# Refining a nanobody against archaeal ribosomal protein eS24

The target was eS24, an archaeal protein of the small ribosomal subunit. The binder was a 124-residue nanobody, numbered here sequentially along its chain and not by an antibody scheme.

Target sequence: MELEIIKKKENPLLHRMEIEFVVRHPKERTPSRNEVRNLIGKNMGAEVERVIIDRMRTTFGMQLVKGYCKIYENVDFAKKIEPDFILIRHGLKEKKGE

Starting nanobody: QVQLQESGGGLVQAGGSLRLSCAASGRLSPNFTMGWFRQAPGKEREFVAAVRLSDGSTYYADSVKGRFTISRDNAKNTVFLQMNSLKPEDTAVYYCAGMNFGLLSPNPLAYSYWGKGTQVTVSS

Backbone model:
């Protein structure tokens, strides 16, 4: 699977890089969020915990995933800024009562 | 809004040394990373070395380990590439590159800012 960057935007107020991306996966199953996070982290030089996927969508019939992600300067900024349900989805916060 | 300017390129005989400089201007975060890529005629742009300014973490291509040293002067937002034991294969245009937010990668896709390049020519 291959990463393509459509747009990069620096957001210094939120201490993050904001990225519109495409992942092409010909002859492969649709990648999971964590597989995409790992691919983005590898290519951009960031630990996976700093990579937050906001949204991912498959495009019908094209064997690709389009998405939007944020790469925080460090994970503490992600924990401070992102809502709890996003942090839980990314394994950065435990559900209440765990 | 970050500009990068390379200097120090030139002609040198094999076995010799050169020191490249790259100065960054504009608004840099403390976690800015600066590095070097090179491109020989007919080849793709190749990673050389990078350093994260905040903590001094470095990353070197295998082809230059032991011969090249990247260093920083944070007071001047400048990085240096000391190139020793130069070979004709090191002949290329050398580009300074930069990226914010604590990223440190050999992949050119990660870099947001690029200099115009400086020619290094190593004669036999």
């Amino acid at each position: 699977m291959e990463l393509e960057i459509i747009k990069k935007k620096e957001n210094p107020l939120l201490h993050r890089m904001e990225i519109e991306f495409v992942v092409r996966h010909p002859k492969e199953r649709t990648p999971s969020r964590n597989e995409v996070r790992n691919l983005i982290g590898k290519n951009m030089g960031a630990e996976v915990e700093r990579v937050i996927i906001d949204r991912m969508r498959t495009t019908f019939g094209m064997q690709l995933v389009k998405g939007y992600c944020k790469i925080y300067e460090n994970v503490d900024f992600a924990k401070k800024i992102e809502p709890d349900f996003i942090l839980i989805r990314h394994g950065l916060k435990e559900k209440k009562g765990e | 809004q970050v500009q990068l300017q390379e200097s120090g390129g030139g002609l040198v005989q094999a076995g010799g040394s050169l020191r490249l400089s790259c100065a960054a201007s504009g608004r840099l975060s403390p976690n800015f990373t600066m590095g070097w890529f090179r491109q020989a005629p007919g080849k793709e742009r190749e990673f050389v070395a990078a350093v994260r300014l905040s903590d001094g973490s470095t990353y070197y291509a295998d082809s230059v380990k032991g011969r090249f040293t990247i260093s920083r002067d944070n007071a001047k937002n400048t990085v240096f590439l000391q190139m020793n034991s130069l070979k004709p294969e090191d002949t290329a245009v050398y580009y300074c590159a930069g990226m914010n937010f604590g990223l440190l990668s050999p992949n050119p896709l990660a870099y947001s800012y690029w200099g115009k390049g400086t020619q290094v020519t190593v004669s036999s």

The site spanned strands bearing the target's Lys8, Glu10 and Met17, helical residues Asn43, Met44 and Arg50, and loop residues including Gly45 and Glu73. The nanobody approached it mainly through CDR3, its third binding loop, with help from CDR1. All structures and outcomes below were predicted by computer, not measured, and real binding may differ.

## Step 1: G102N, L109W and S112V

Predicted affinity went down with G102N, L109W and S112V, all in CDR3. The binder's Asn102 added hydrogen bonds to the target's Arg50 and the backbone of Glu73. Trp109 packed against the target's Leu3, Ile5 and Met44, and Val112 against its Lys8 and Glu10. However, the binder's Asn100 lost its hydrogen bond to the target's Glu10, and Phe101 stopped packing on the target's Glu10 and Pro12. Those losses may have outweighed the gains, and the starting design stayed ahead.

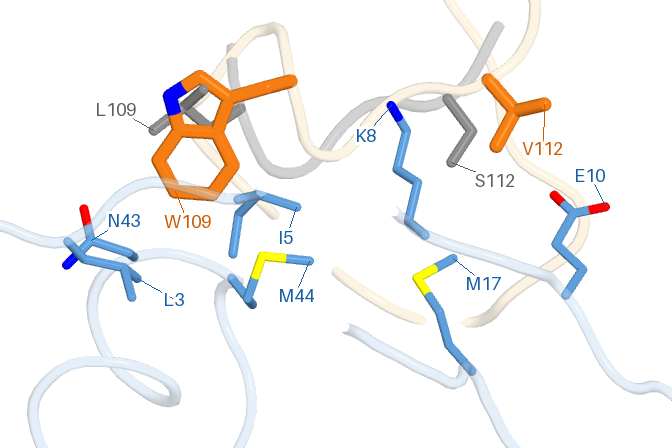
L109W and S112V near the target's Leu3, Ile5, Lys8, Glu10 and Met44, with old side chains gray, new ones orange and target residues blue. These views use one predicted model apiece and draw its polar contacts as dashes; the text goes by what most predictions agree on, which may be fewer bonds.

## Step 2: L104I, L109G and S112D

With L104I, L109G and S112D, the binder was expected to bind much less tightly. The binder's Leu104 and Leu109 had made backbone hydrogen bonds to the target's Gly45 and Lys8, respectively, but the variant could not be placed reliably. Glycine can loosen a loop, and aspartate might be repelled by the target's Glu10, though neither effect was isolated.

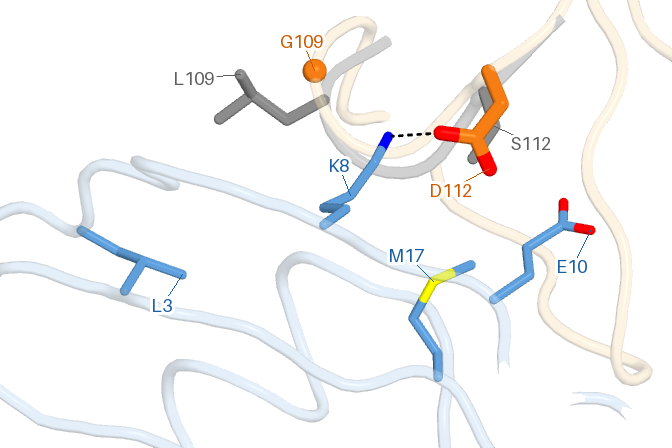
S112D and L109G beside the target's Leu3, Lys8, Glu10 and Met17.

## Step 3: S105K

S105K was predicted to be very harmful to binding. The binder's Ser105 had hydrogen-bonded to the backbone of the target's Asn43, and with lysine no convincing complex emerged. A long, charged side chain probably could not reproduce the close approach of a short hydroxyl.

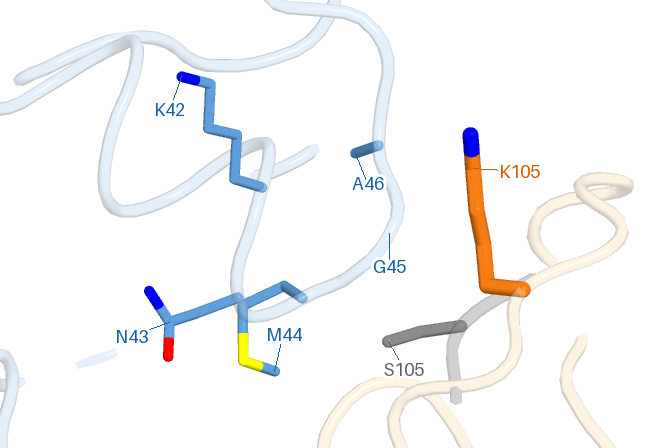
S105K near the target's Lys42, Asn43, Met44 and Gly45.

## Step 4: Y111D

The modelled interface for Y111D was far worse than that of the best design so far. The binder's Tyr111 had bonded to the target's Lys8 through its backbone, which aspartate could also do, so the contacts did not explain why the pose became uncertain. The ring may have supported the shape of CDR3.

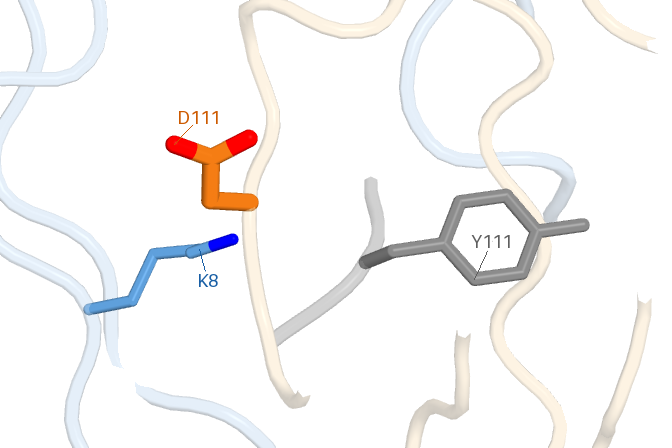
Y111D near the target's Lys8, with the variant overlaid on the earlier design's pose.

## Step 5: G102W, N107P and S112R

Predicted affinity fell sharply for G102W, N107P and S112R, leaving no dependable pose. The binder's Gly102 and Ser112 had only grazed the target, so bulky replacements may have lacked room. Proline also removed the side chain with which the binder's Asn107 had hydrogen-bonded to the target's Asn43.

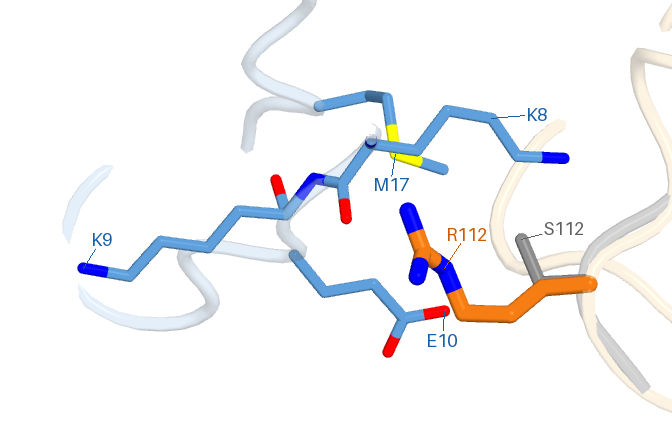
S112R near the target's Lys8, Lys9, Glu10 and Met17, with the variant superimposed on the earlier pose.

## Step 6: F101D

With F101D, the binder was expected to bind far more weakly, and its position was unresolved. The binder's Phe101 had packed against the target's Glu10, Pro12, His15, Arg16, Met17 and Glu73. Aspartate presumably covered little of that surface while bringing negative charge close to the glutamates.

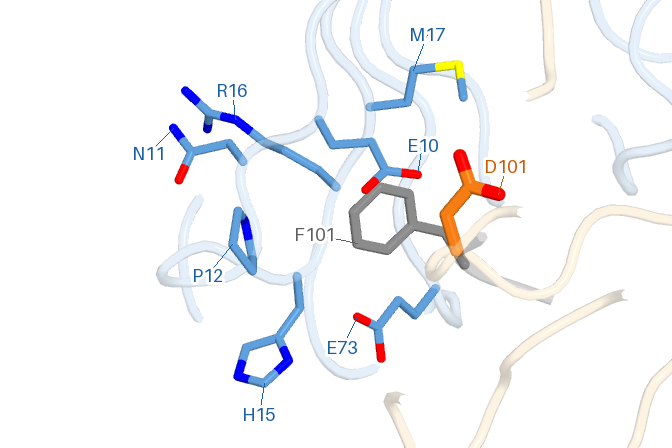
F101D among the target's Glu10, Pro12, His15, Arg16, Met17 and Glu73.

## Step 7: L103T

For predicted binding, L103T was harmful. The binder's Leu103 had packed on the target's Ala46, whereas Thr103 lay against the target's Gly45 and made a backbone hydrogen bond with it. The binder's Asn107 also gained contact with the target's Asn43. These additions apparently did not repay the loss of a larger nonpolar side chain.

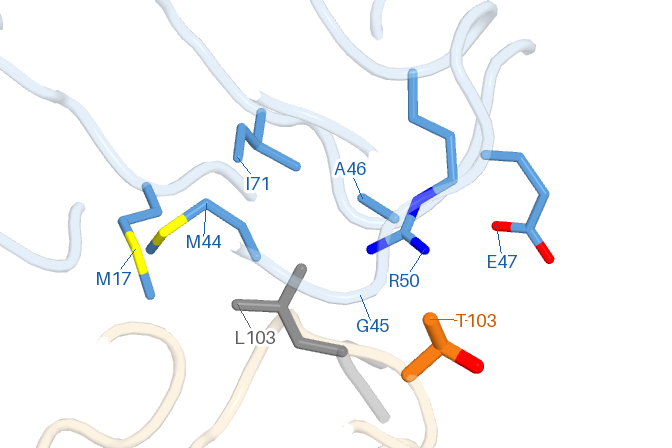
L103T near the target's Met17, Gly45, Ala46 and Ile71.

## Step 8: N31K, L109E and S112Q

N31K, L109E and S112Q gave a much poorer predicted interface, with no trustworthy binding geometry. In CDR1, the binder's Asn31 had hydrogen-bonded to and packed on the target's Glu73. Lysine might have suited that acidic neighbor, but its effect could not be separated from the CDR3 substitutions. The starting nanobody remained the best design so far.

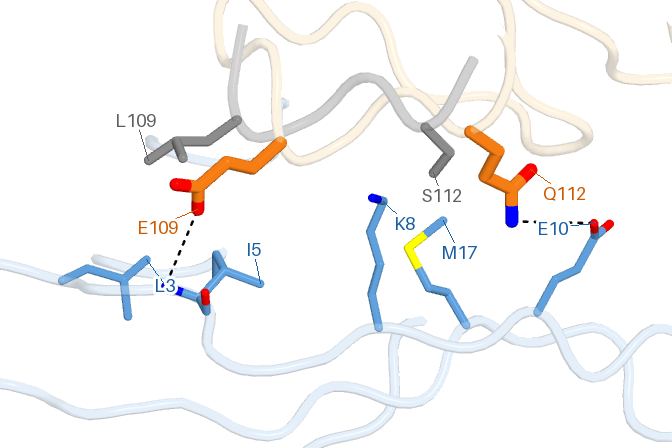
L109E and S112Q beside the target's Ile5, Lys8, Glu10 and Met17.

## Step 9: A110I

Predicted affinity rose greatly for the A110I variant. The binder's Ala110 had packed only on the target's Met44, while isoleucine reached Ile5 as well, probably filling a hydrophobic gap between strand and helix.

Other contacts shifted too. The binder's Leu103 moved from the target's Ala46 onto Met17 and Ile71, and its Arg52 in CDR2 bonded to the target's Gly45 backbone. Hydrogen bonds from the binder's Asn107 to the target's Asn43, and from Tyr111 to the target's Lys8, disappeared. A110I was carried forward.

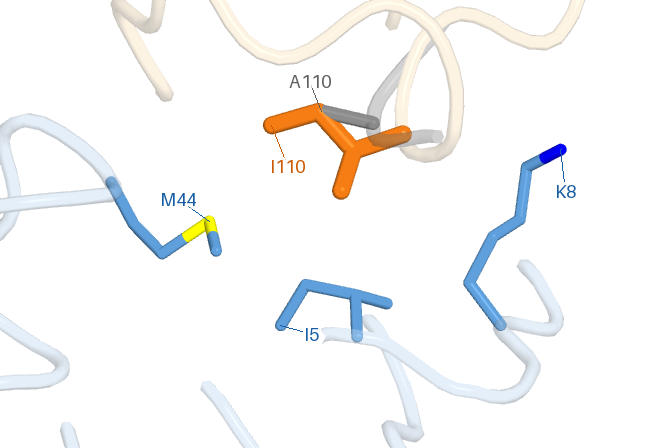
A110I with the target's Ile5, Lys8 and Met44, the old binder overlaid on the new pose.

## Step 10: F101Y, L109E and I110L

With F101Y, L109E and I110L, the binder was expected to bind less tightly than the best design so far. The binder's Tyr101 kept much of phenylalanine's packing but lost the target's Pro12 and Glu73. Glu109 only brushed the target's Ile5 and Lys8, where leucine had made packing and backbone contacts. Leu110 still reached the target's Ile5 and Met44, but Leu103 left the target's Ile71. Thinner packing overall was a plausible cause.

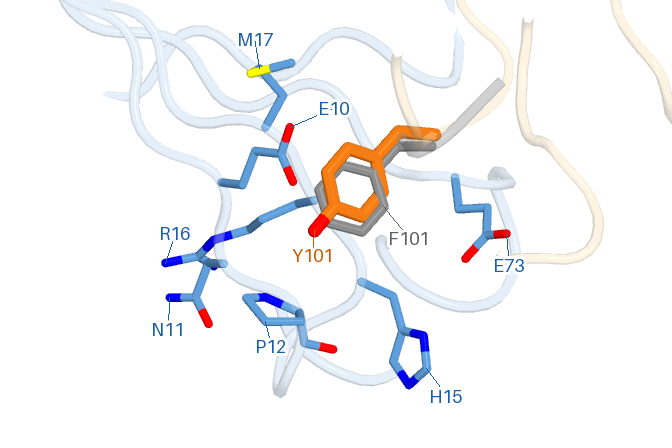
F101Y among the target's Glu10, Pro12, His15, Arg16, Met17 and Glu73.

## Step 11: N100R

For predicted binding, N100R was essentially inconsequential. The binder's Asn100 had hydrogen-bonded to the target's Glu10 through both backbone and side chain, and arginine exchanged those bonds for a salt bridge. The trade seemed about even, and the substitution was not kept at this step.

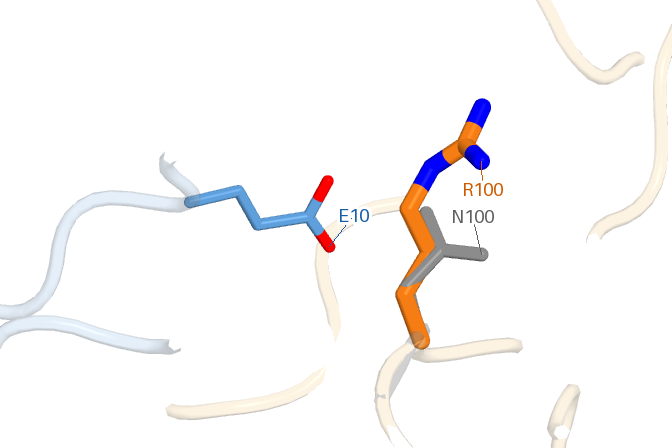
N100R beside the target's Glu10.

## Step 12: S105V, L109R and S112K

The computed interface for S105V, L109R and S112K was far worse, and the variant found no clear pose. In the best design so far, the binder's Ser105 bonded to the target's Asn43 backbone, Ser112 bonded to the target's Glu10, and Leu109 packed on the target's Ile5. Losing both hydroxyls may have mattered, though the substitutions were not separated.

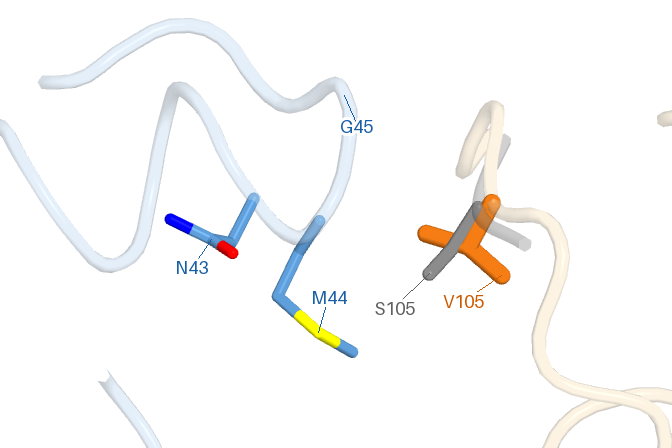
S105V near the target's Asn43, Met44 and Gly45.

## Step 13: S112N

Predicted affinity dropped steeply with S112N alone. The binder's Ser112 had both packed on and hydrogen-bonded to the target's Glu10. Asparagine can also donate hydrogen bonds, yet it yielded no credible complex, suggesting that size and geometry mattered here.

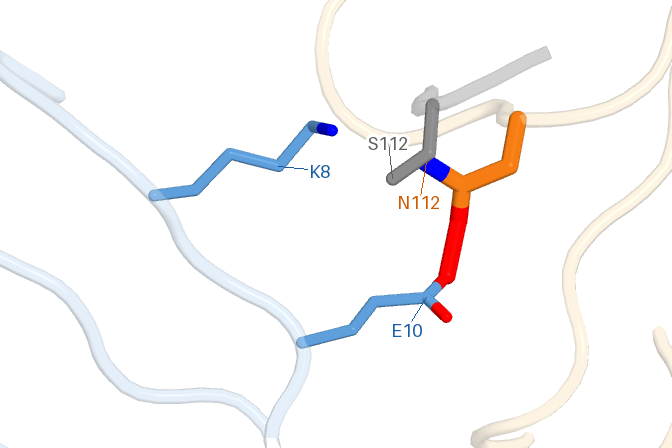
S112N beside the target's Lys8 and Glu10.

## Step 14: S112Y

With S112Y, the binder was expected to bind much more weakly, again without a reliable pose. Tyrosine retained a hydroxyl, but placed it far from where serine had met the target's Glu10. Every replacement tried at binder position 112 was larger than serine and appeared in a poorer design, consistent with limited space.

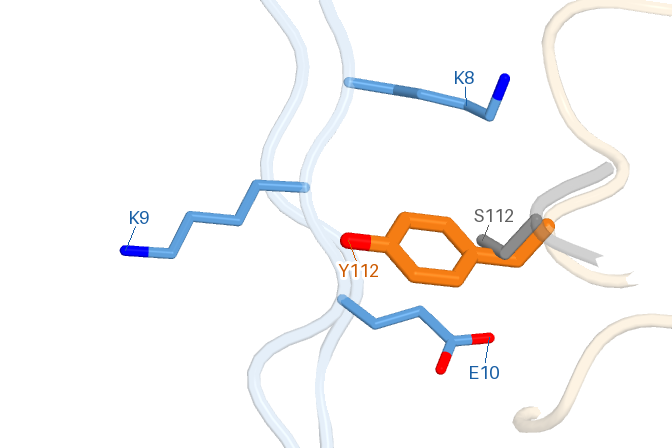
S112Y near the target's Lys8, Lys9 and Glu10.

## Step 15: N31R, N100R and N107Y

Together, N31R, N100R and N107Y were predicted to benefit binding. The binder's Asn107 had only skimmed the target's Ile5. Tyr107 packed on the target's Leu3, Ile5, Asn43 and Met44, and hydrogen-bonded to Asn43 and the Leu3 backbone, chemistry well suited to a nonpolar patch with polar edges. The binder's Ile110 also reached the target's Ile19.

The binder's Arg100 formed a salt bridge with the target's Glu10, while Arg31 bonded to the target's Glu73 backbone despite lying near the like-charged Arg50. Since N100R alone had been neutral, tyrosine was a plausible contributor, but it was never tested alone. All three substitutions were carried forward.

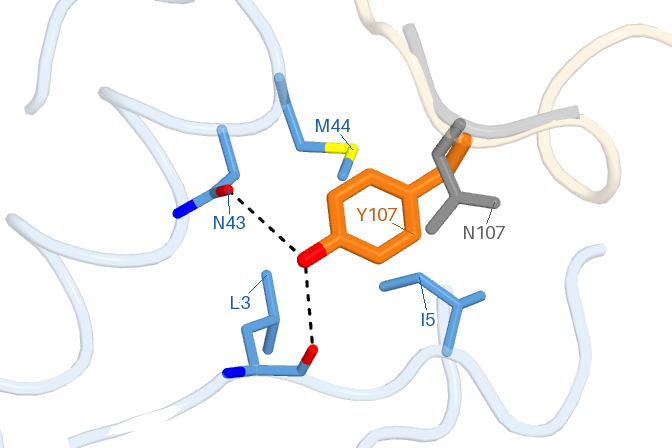
N107Y with the target's Leu3, Ile5, Asn43 and Met44.

## Step 16: S29G, S105T and L109E

The predicted interface for S29G, S105T and L109E was better than that of the best design so far. Binder position 29, in CDR1, made no lasting target contact before or after. Thr105 preserved serine's bond to the target's Asn43 backbone and its packing on Met44. Glu109 still packed on the target's Ile5 but lost leucine's contacts with Ile6 and Lys8.

Elsewhere, the binder's Pro30 met the target's Glu73, Phe101 met the target's Asn11, and Arg100 added a backbone bond to the target's Glu10. The gain may have come from these adjustments, as the substituted residues did not explain it. All three substitutions were kept.

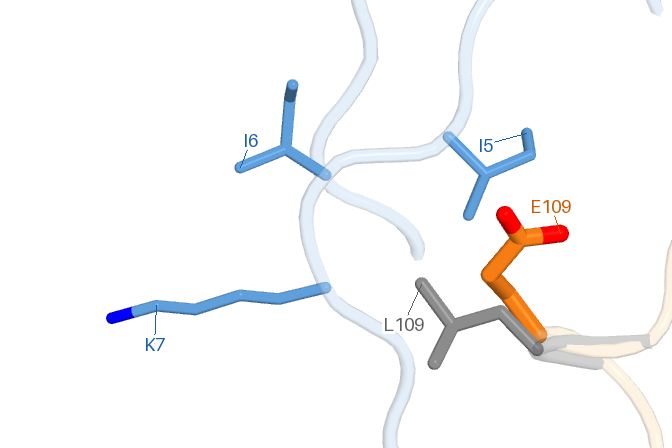
L109E near the target's Ile5, Ile6 and Lys7.

## The final design

The best design overall carried S29G, N31R, N100R, S105T, N107Y, L109E and A110I. Its interface was modelled with confidence, and it was predicted to bind far better than the starting nanobody.

Final nanobody: QVQLQESGGGLVQAGGSLRLSCAASGRLGPRFTMGWFRQAPGKEREFVAAVRLSDGSTYYADSVKGRFTISRDNAKNTVFLQMNSLKPEDTAVYYCAGMRFGLLTPYPEIYSYWGKGTQVTVSS

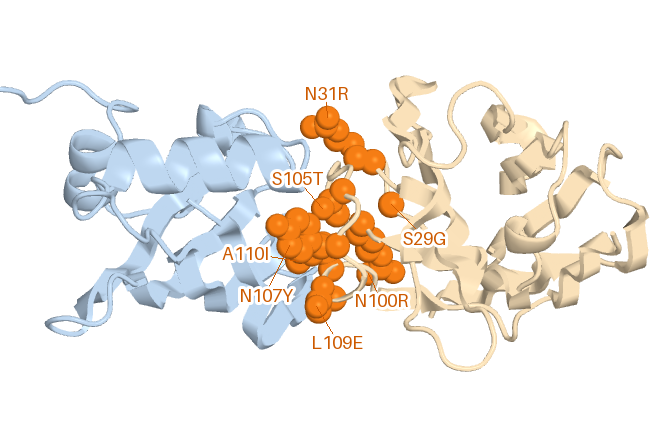
The final complex, with the target pale blue, the binder pale orange and side chains that differ from the start as orange spheres.

## What this target wants from a binder

The predictions favored hydrophobic coverage of the target's Ile5 and Met44, most clearly by isoleucine at binder position 110, with Tyr107 alongside in the best designs. They also favored phenylalanine at binder position 101, against the target's Pro12, His15 and Met17, and leucine at 103, against its Met17 and Ile71.

Among the binder's polar residues, the predictions favored serine or threonine at 105 for the target's Asn43 backbone, and serine at 112 for the target's Glu10, which accepted either asparagine or arginine at binder position 100. Binder position 109 tolerated glutamate in one combination. The clearest things to avoid were aspartate at binder positions 101 or 111, lysine at 105, threonine at 103 and anything larger than serine at 112.